# Tuning a minibinder against a bacterial SCP2 domain

The target is a bacterial SCP2 domain-containing protein.

Target sequence: MSASEFLNMLPPAYDAEAADGAEGTVQLNVSTPAYVVLTSDGLTVHDGTAADPDVTLIASDEDLISVLRGDLDGVEAFLAGKLQVEGDLQLAKDIPTFFNKDQLA

Starting binder sequence: HYSPEEQALYERVKKEFLDYVIELMLLQNELQKASGEERERIKREMRELIAETYRYLYENAKKLGMLEEFIRKMDDFVANYLPAAYE

The predicted pose of the binder on its target:
Amino acid sequence: MSASEFLNMLPPAYDAEAADGAEGTVQLNVSTPAYVVLTSDGLTVHDGTAADPDVTLIASDEDLISVLRGDLDGVEAFLAGKLQVEGDLQLAKDIPTFFNKDQLA
Amino acid sequence: HYSPEEQALYERVKKEFLDYVIELMLLQNELQKASGEERERIKREMRELIAETYRYLYENAKKLGMLEEFIRKMDDFVANYLPAAYE
């Protein structure tokens, strides 16, 4: 599964209650860069590079998918050099908790 | 390689270690934005938490021969990511 196919699964899996009002723009620098925007209305996915993202995640497609599915711990990925984070580290830490994992399988 | 009980212990130590690491990463991020007295306060908090992390590992990671593994990971993390705590 490509990262872009996976990212289209995120809006229906997004649990706004779990996100507790988190808002912001998350840049995903994977093989084909994309960004997601979090608002009170939900999550939207966009191609390319955001002008001023709150946080940037840099990873391979498979490592990003693994982290968001809960198959790979984000801190463990960082220590292994599989994930780099620039910007709002707290938002980055929380992002995997915003999704219904059953819908990302 | 481990029994179910031994695997559970390993996973608990790993989880606690990773929890210490994320807290130190958050303090490092705050330190990058801080100056003056606030910067010095954050440095003290980081040094205290680093010491606490090593104490936890020494006390809890000796079983199953895992201490060397976690100490090496912590040494590498401190050296590569947290040197400003000691400047």

All structures and outcomes here are computed predictions, untested by experiment.

## Trial 1: L18I

L18, in the binder's first helix, rested against target residues D73, V75 and E76. With L18I, the complex was predicted to be far less stable than with the starting design, our first incumbent.

The variant could not be placed reliably on the target. Isoleucine is leucine's size but branches closer to the backbone, so shape probably mattered here as well as hydrophobicity.

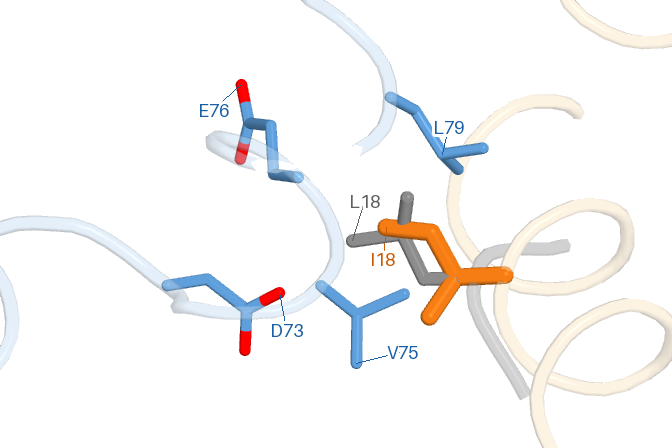
L18I near target D73, V75, E76 and L79, with the old side chain gray, the new one orange and target residues blue. Only one of the repeated predictions is pictured each time, with dashes for its possible hydrogen bonds; a bond that most other predictions lack is treated as absent in the text.

## Trial 2: L26T

Further along that helix, L26 touched the target's L89 and Q90. Applied to this binder, L26T was predicted to be detrimental to binding.

No dependable binding mode emerged. Threonine is shorter and more polar, and likely covered the target's L89 less well.

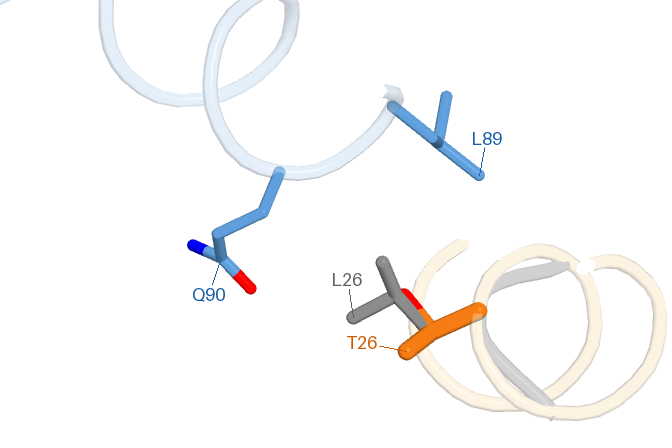
L26T, laid onto the earlier design's pose, with target L89 and Q90.

## Trial 3: V21M+Y81F

The binder's V21 met target V75 and L79, while Y81, in the third helix, leaned on target F78. Following V21M+Y81F, the target was expected to be bound far worse than by the incumbent.

The variant's placement was uncertain. Methionine may have crowded valine's niche, or the tyrosine hydroxyl may have mattered; the paired change could not distinguish these.

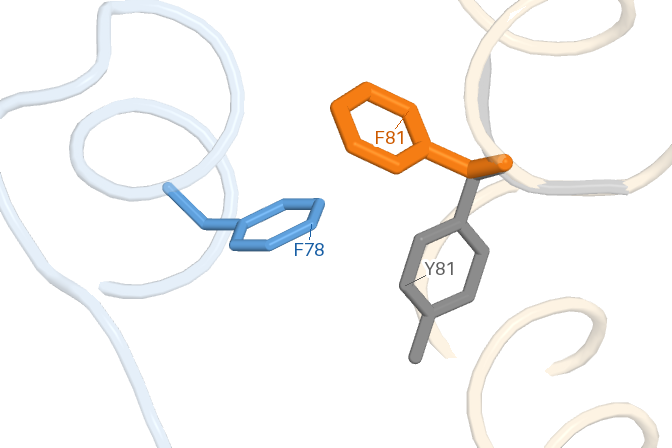
Y81F, laid onto the earlier design's pose, with target F78.

## Trial 4: H1S+N29Q

The binder's terminal H1 had no lasting target contact, and N29, in the first helix, only grazed target G87 and L89. Modelled engagement of the target intensified with H1S+N29Q, which became the incumbent.

Q29 hydrogen-bonded to the backbone of G87, in a target loop, and settled against L89. Glutamine's extra methylene plausibly supplied the reach. S1 stayed off the interface, making Q29 the likelier contributor, though neither mutation was tried alone.

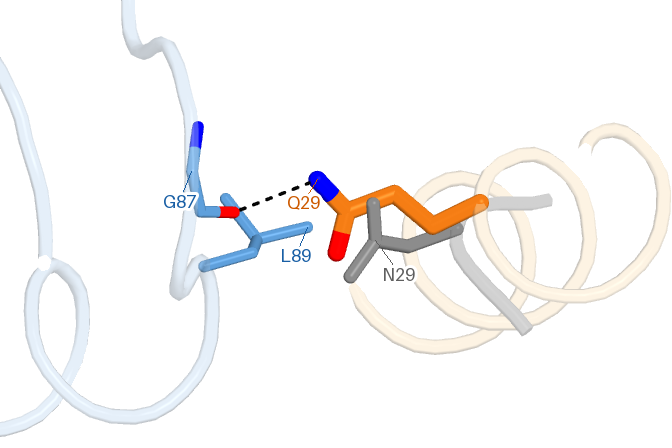
N29Q beside target G87 and L89.

## Trial 5: F17A+L18Q+L26W

In the first helix, F17 brushed target L79, L18 lay against target D73, V75 and E76, and L26 touched target L89. The F17A+L18Q+L26W variant's affinity was estimated to be far lower than the incumbent's.

It found no convincing position. Removing a ring, making one leucine polar and enlarging another could each have spoiled the hydrophobic face.

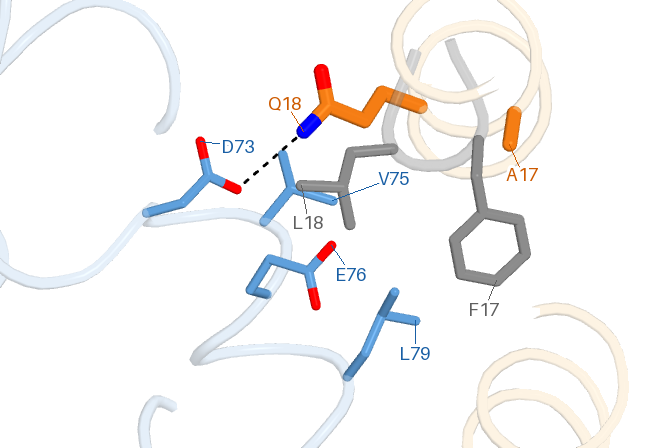
L18Q and F17A with target D73, V75, E76 and L79.

## Trial 6: Y81L

The binder's Y81 set its ring against target F78. Y81L was expected to lower affinity sharply.

L81 still reached F78, so the contacts alone did not explain the drop. A broad aromatic ring may simply suit that phenylalanine better than a branched aliphatic side chain does.

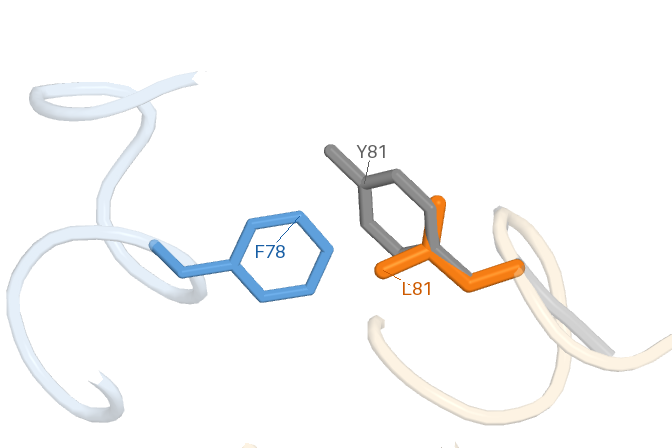
Y81L next to target F78.

## Trial 7: F17Y+V21P+I22V

On the binder's first helix, F17 skimmed target L79, V21 met V75 and L79, and I22 met V75 and K93. With F17Y+V21P+I22V, the complex was predicted to be much less stable.

Where this variant sat was unclear. Proline is the natural suspect, since it lacks the backbone NH a helix needs, but the other mutations could have contributed.

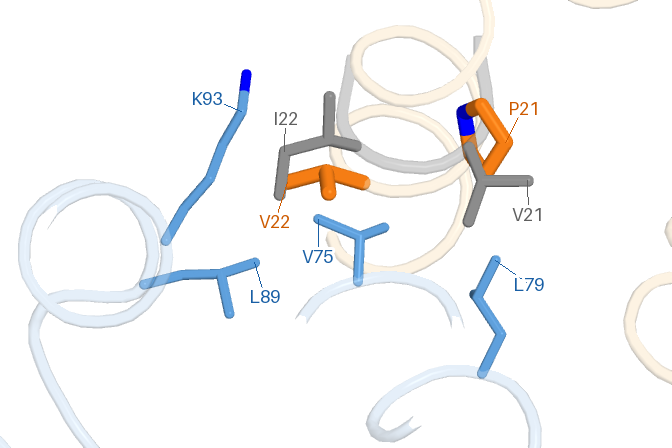
I22V and V21P with target V75, L79, L89 and K93.

## Trial 8: I22E

The binder's I22 lay between the target's V75 and K93. I22E was predicted to be roughly neutral for binding, and the incumbent stayed.

E22 kept both contacts, with no salt bridge to K93 apparent. Its methylenes probably stood in for isoleucine, suggesting that this position tolerates a polar tip.

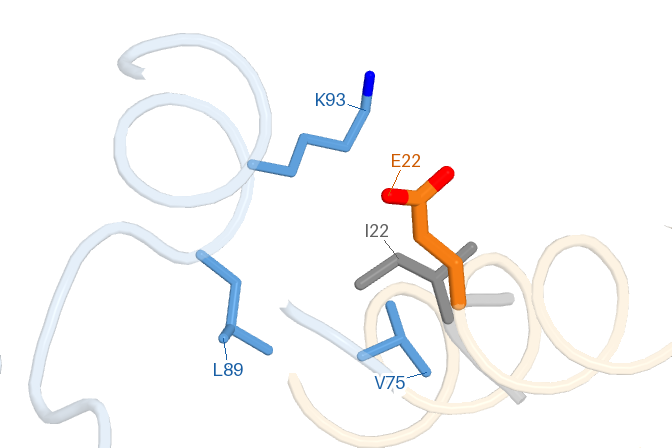
I22E among target V75, L89 and K93.

## Trial 9: L18F+L26N+Y81E

The binder's L18 covered target D73, V75 and E76, L26 touched L89, and Y81 touched F78. Following L18F+L26N+Y81E, the target was expected to be bound far worse than by the incumbent.

No trustworthy arrangement appeared. Small polar or charged side chains now replaced two partners of hydrophobic target residues, a likely penalty, although F18's share could not be separated.

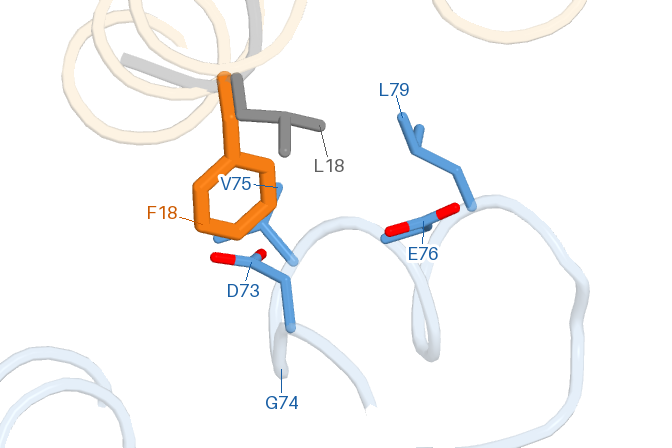
L18F, laid onto the earlier design's pose, with target D73, G74, V75, E76 and L79.

## Trial 10: L64F+G65E+M74F

L64, G65 and M74, all in the binder's third helix, had no persistent contact with the target. Modelled engagement intensified with L64F+G65E+M74F, and all three were carried forward.

The new residues also stayed off the interface, so their own contacts offered no explanation. Glutamate favors helices more than glycine does, and the phenylalanines may have firmed up the binder's fold.

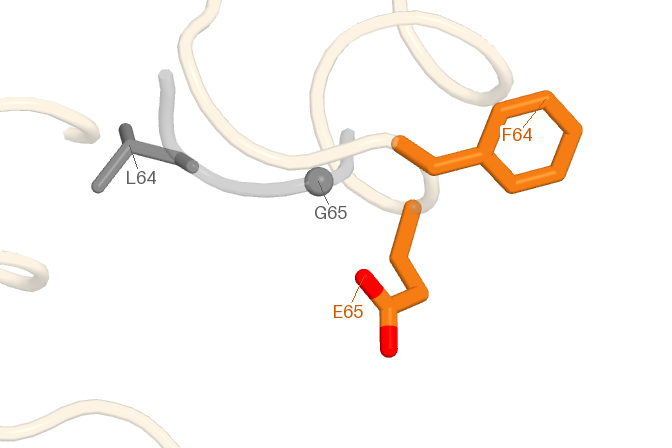
L64F and G65E, with the old binder laid onto the new pose and no target residue close enough to draw.

## Trial 11: I22F

In the new incumbent, I22 touched target V75, L89 and K93. The I22F variant's affinity was estimated to be higher, and it took over as incumbent.

F22 retained those neighbors and also reached target Q90. Since glutamate had been tolerated here, the gain probably reflected the ring's broader coverage more than hydrophobicity alone.

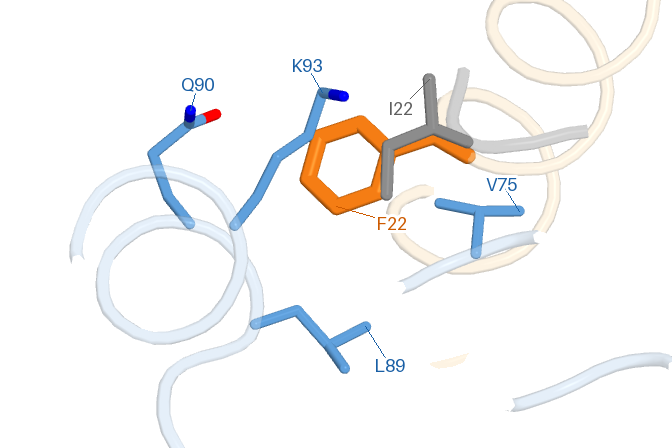
I22F among target V75, L89, Q90 and K93.

## Trial 12: F17L+V21L+F77Q

The binder's F17, V21 and F77 now surrounded target L79, with V21 also touching V75 and F77 touching F78. F17L+V21L+F77Q was expected to lower affinity greatly.

L21 and Q77 kept their predecessors' partners, but L17 lost L79. Binder F70 and K73 gained contact with L79, while Y81 lost F78. The third helix had apparently shifted, perhaps because rings that seated it were gone.

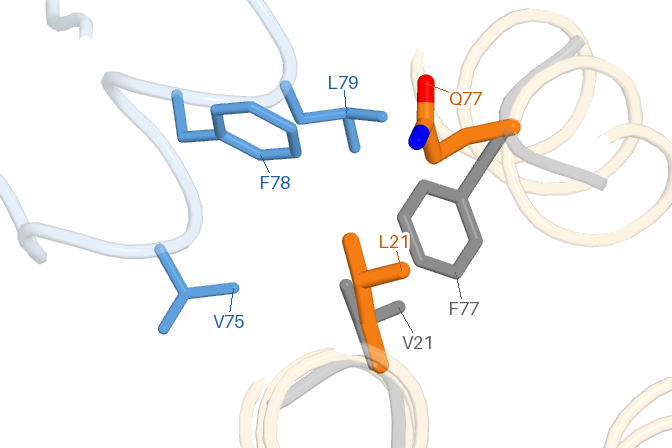
V21L and F77Q with target V75, F78 and L79.

## Trial 13: L18Y+F77W

The binder's L18 sat against target D73, V75 and E76, and F77 against target F78 and L79. With L18Y+F77W, the complex was predicted to be far less stable.

Y18 added contact with L79 and a hydrogen bond to E76, and W77 kept the old partners. However, binder K14 lost its salt bridge to E76. Either larger ring may have strained the fit, so extra contacts were no guarantee of improvement.

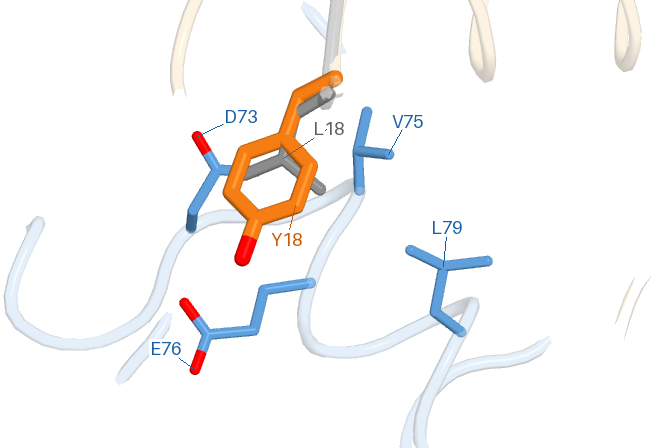
L18Y with target D73, V75, E76 and L79.

## Trial 14: L18F+F22Y

The binder's L18 adjoined target D73, V75 and E76, while F22 spanned target V75, L89, Q90 and K93. Together, L18F+F22Y were predicted to be detrimental to binding.

F18 additionally reached L79, and Y22 hydrogen-bonded to Q90 but lost V75. Binder K14's salt bridge to target E76 vanished again. Its loss alongside both Y18 and F18 suggested that a ring there disturbs the pair, though Y22 may also have cost something.

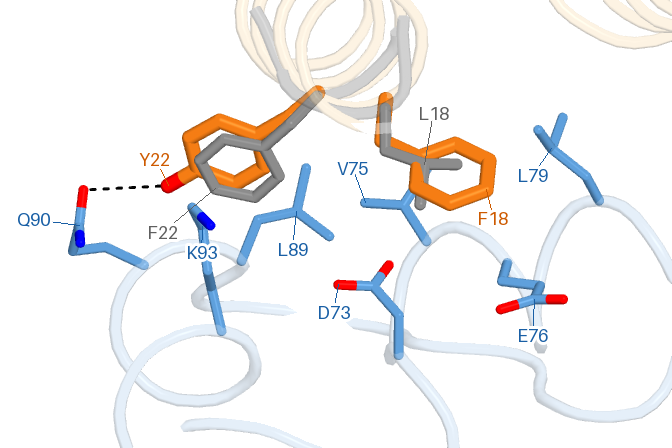
L18F and F22Y with target D73, V75, E76, L79, L89, Q90 and K93.

## Trial 15: L18K+V21F+Y81I

The binder's L18 contacted target D73, V75 and E76, V21 contacted V75 and L79, and Y81 contacted F78. Following L18K+V21F+Y81I, the target was expected to be bound far worse than by the incumbent.

K18 formed a salt bridge with D73 but gave up V75 and E76. F21 extended to F78, which binder I81 and F77 no longer held, and binder F22 lost V75. The bulkier F21 may have wedged its neighbors away.

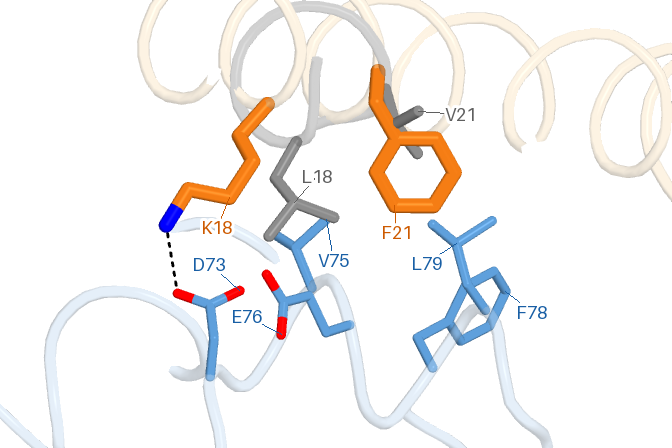
L18K and V21F with target D73, V75, E76, F78 and L79.

## Trial 16: D19E+Y81L

D19, in the binder's first helix, only just reached target K93, and Y81 rested on target F78. Modelled engagement waned with D19E+Y81L.

The longer E19 made a salt bridge with K93, and L81 remained against F78. Given trial 6, losing the tyrosine was the likely cost. The decline was milder here, but the incumbent had also changed, so E19 could not be credited.

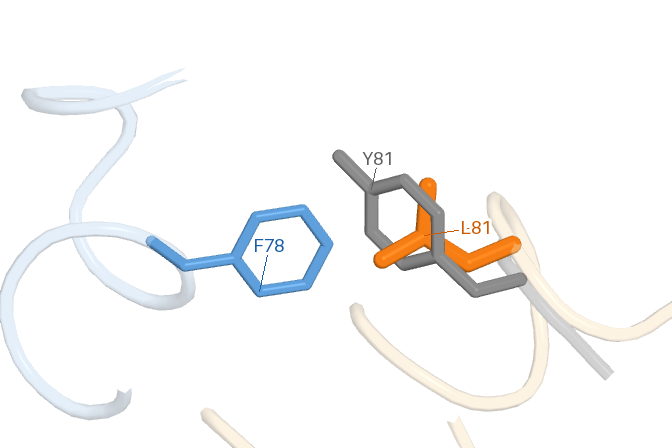
Y81L beside target F78.

## The final design and what this target wants

The best design came from trial 11 and carried H1S+I22F+N29Q+L64F+G65E+M74F. It was predicted to bind far better than the starting design, with a confidently modelled interface.

Final sequence: SYSPEEQALYERVKKEFLDYVFELMLLQQELQKASGEERERIKREMRELIAETYRYLYENAKKFEMLEEFIRKFDDFVANYLPAAYE

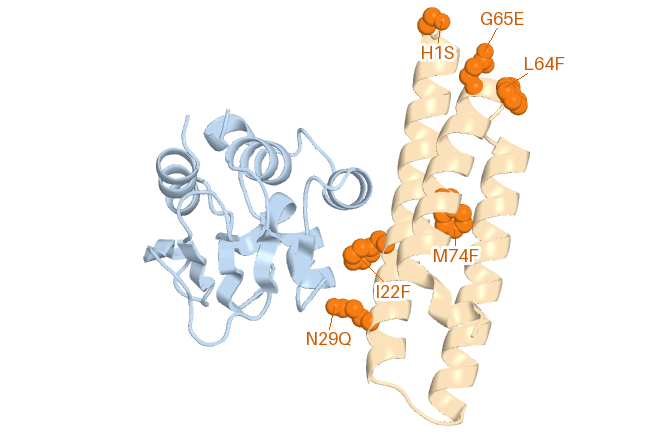
The final complex, with the target pale blue, the binder pale orange and side chains that differ from the start as orange spheres.

The predictions favor a mostly hydrophobic binder face over target V75, F78, L79 and L89. Along the first helix, that means leucine at 18 and 26, compact valine at 21 and a broad phenylalanine at 22. M25, never varied, bridges target F78 and L89. Binder F17, F77 and Y81 provide aromatic cover for target L79 and F78, though only Y81 was tested alone.

At the edges, the favored design pairs binder K14 with target E76 and uses Q29 to reach the target's G87 backbone. The third-helix trio F64, E65 and F74 is favored as a set, despite lying off the interface.

The predictions argue against isoleucine at 18, threonine at 26 and leucine at 81. Less directly, they discourage rings or polar residues at 18, and proline or extra bulk at 21. New hydrogen bonds and salt bridges looked worthwhile only when the existing fit survived.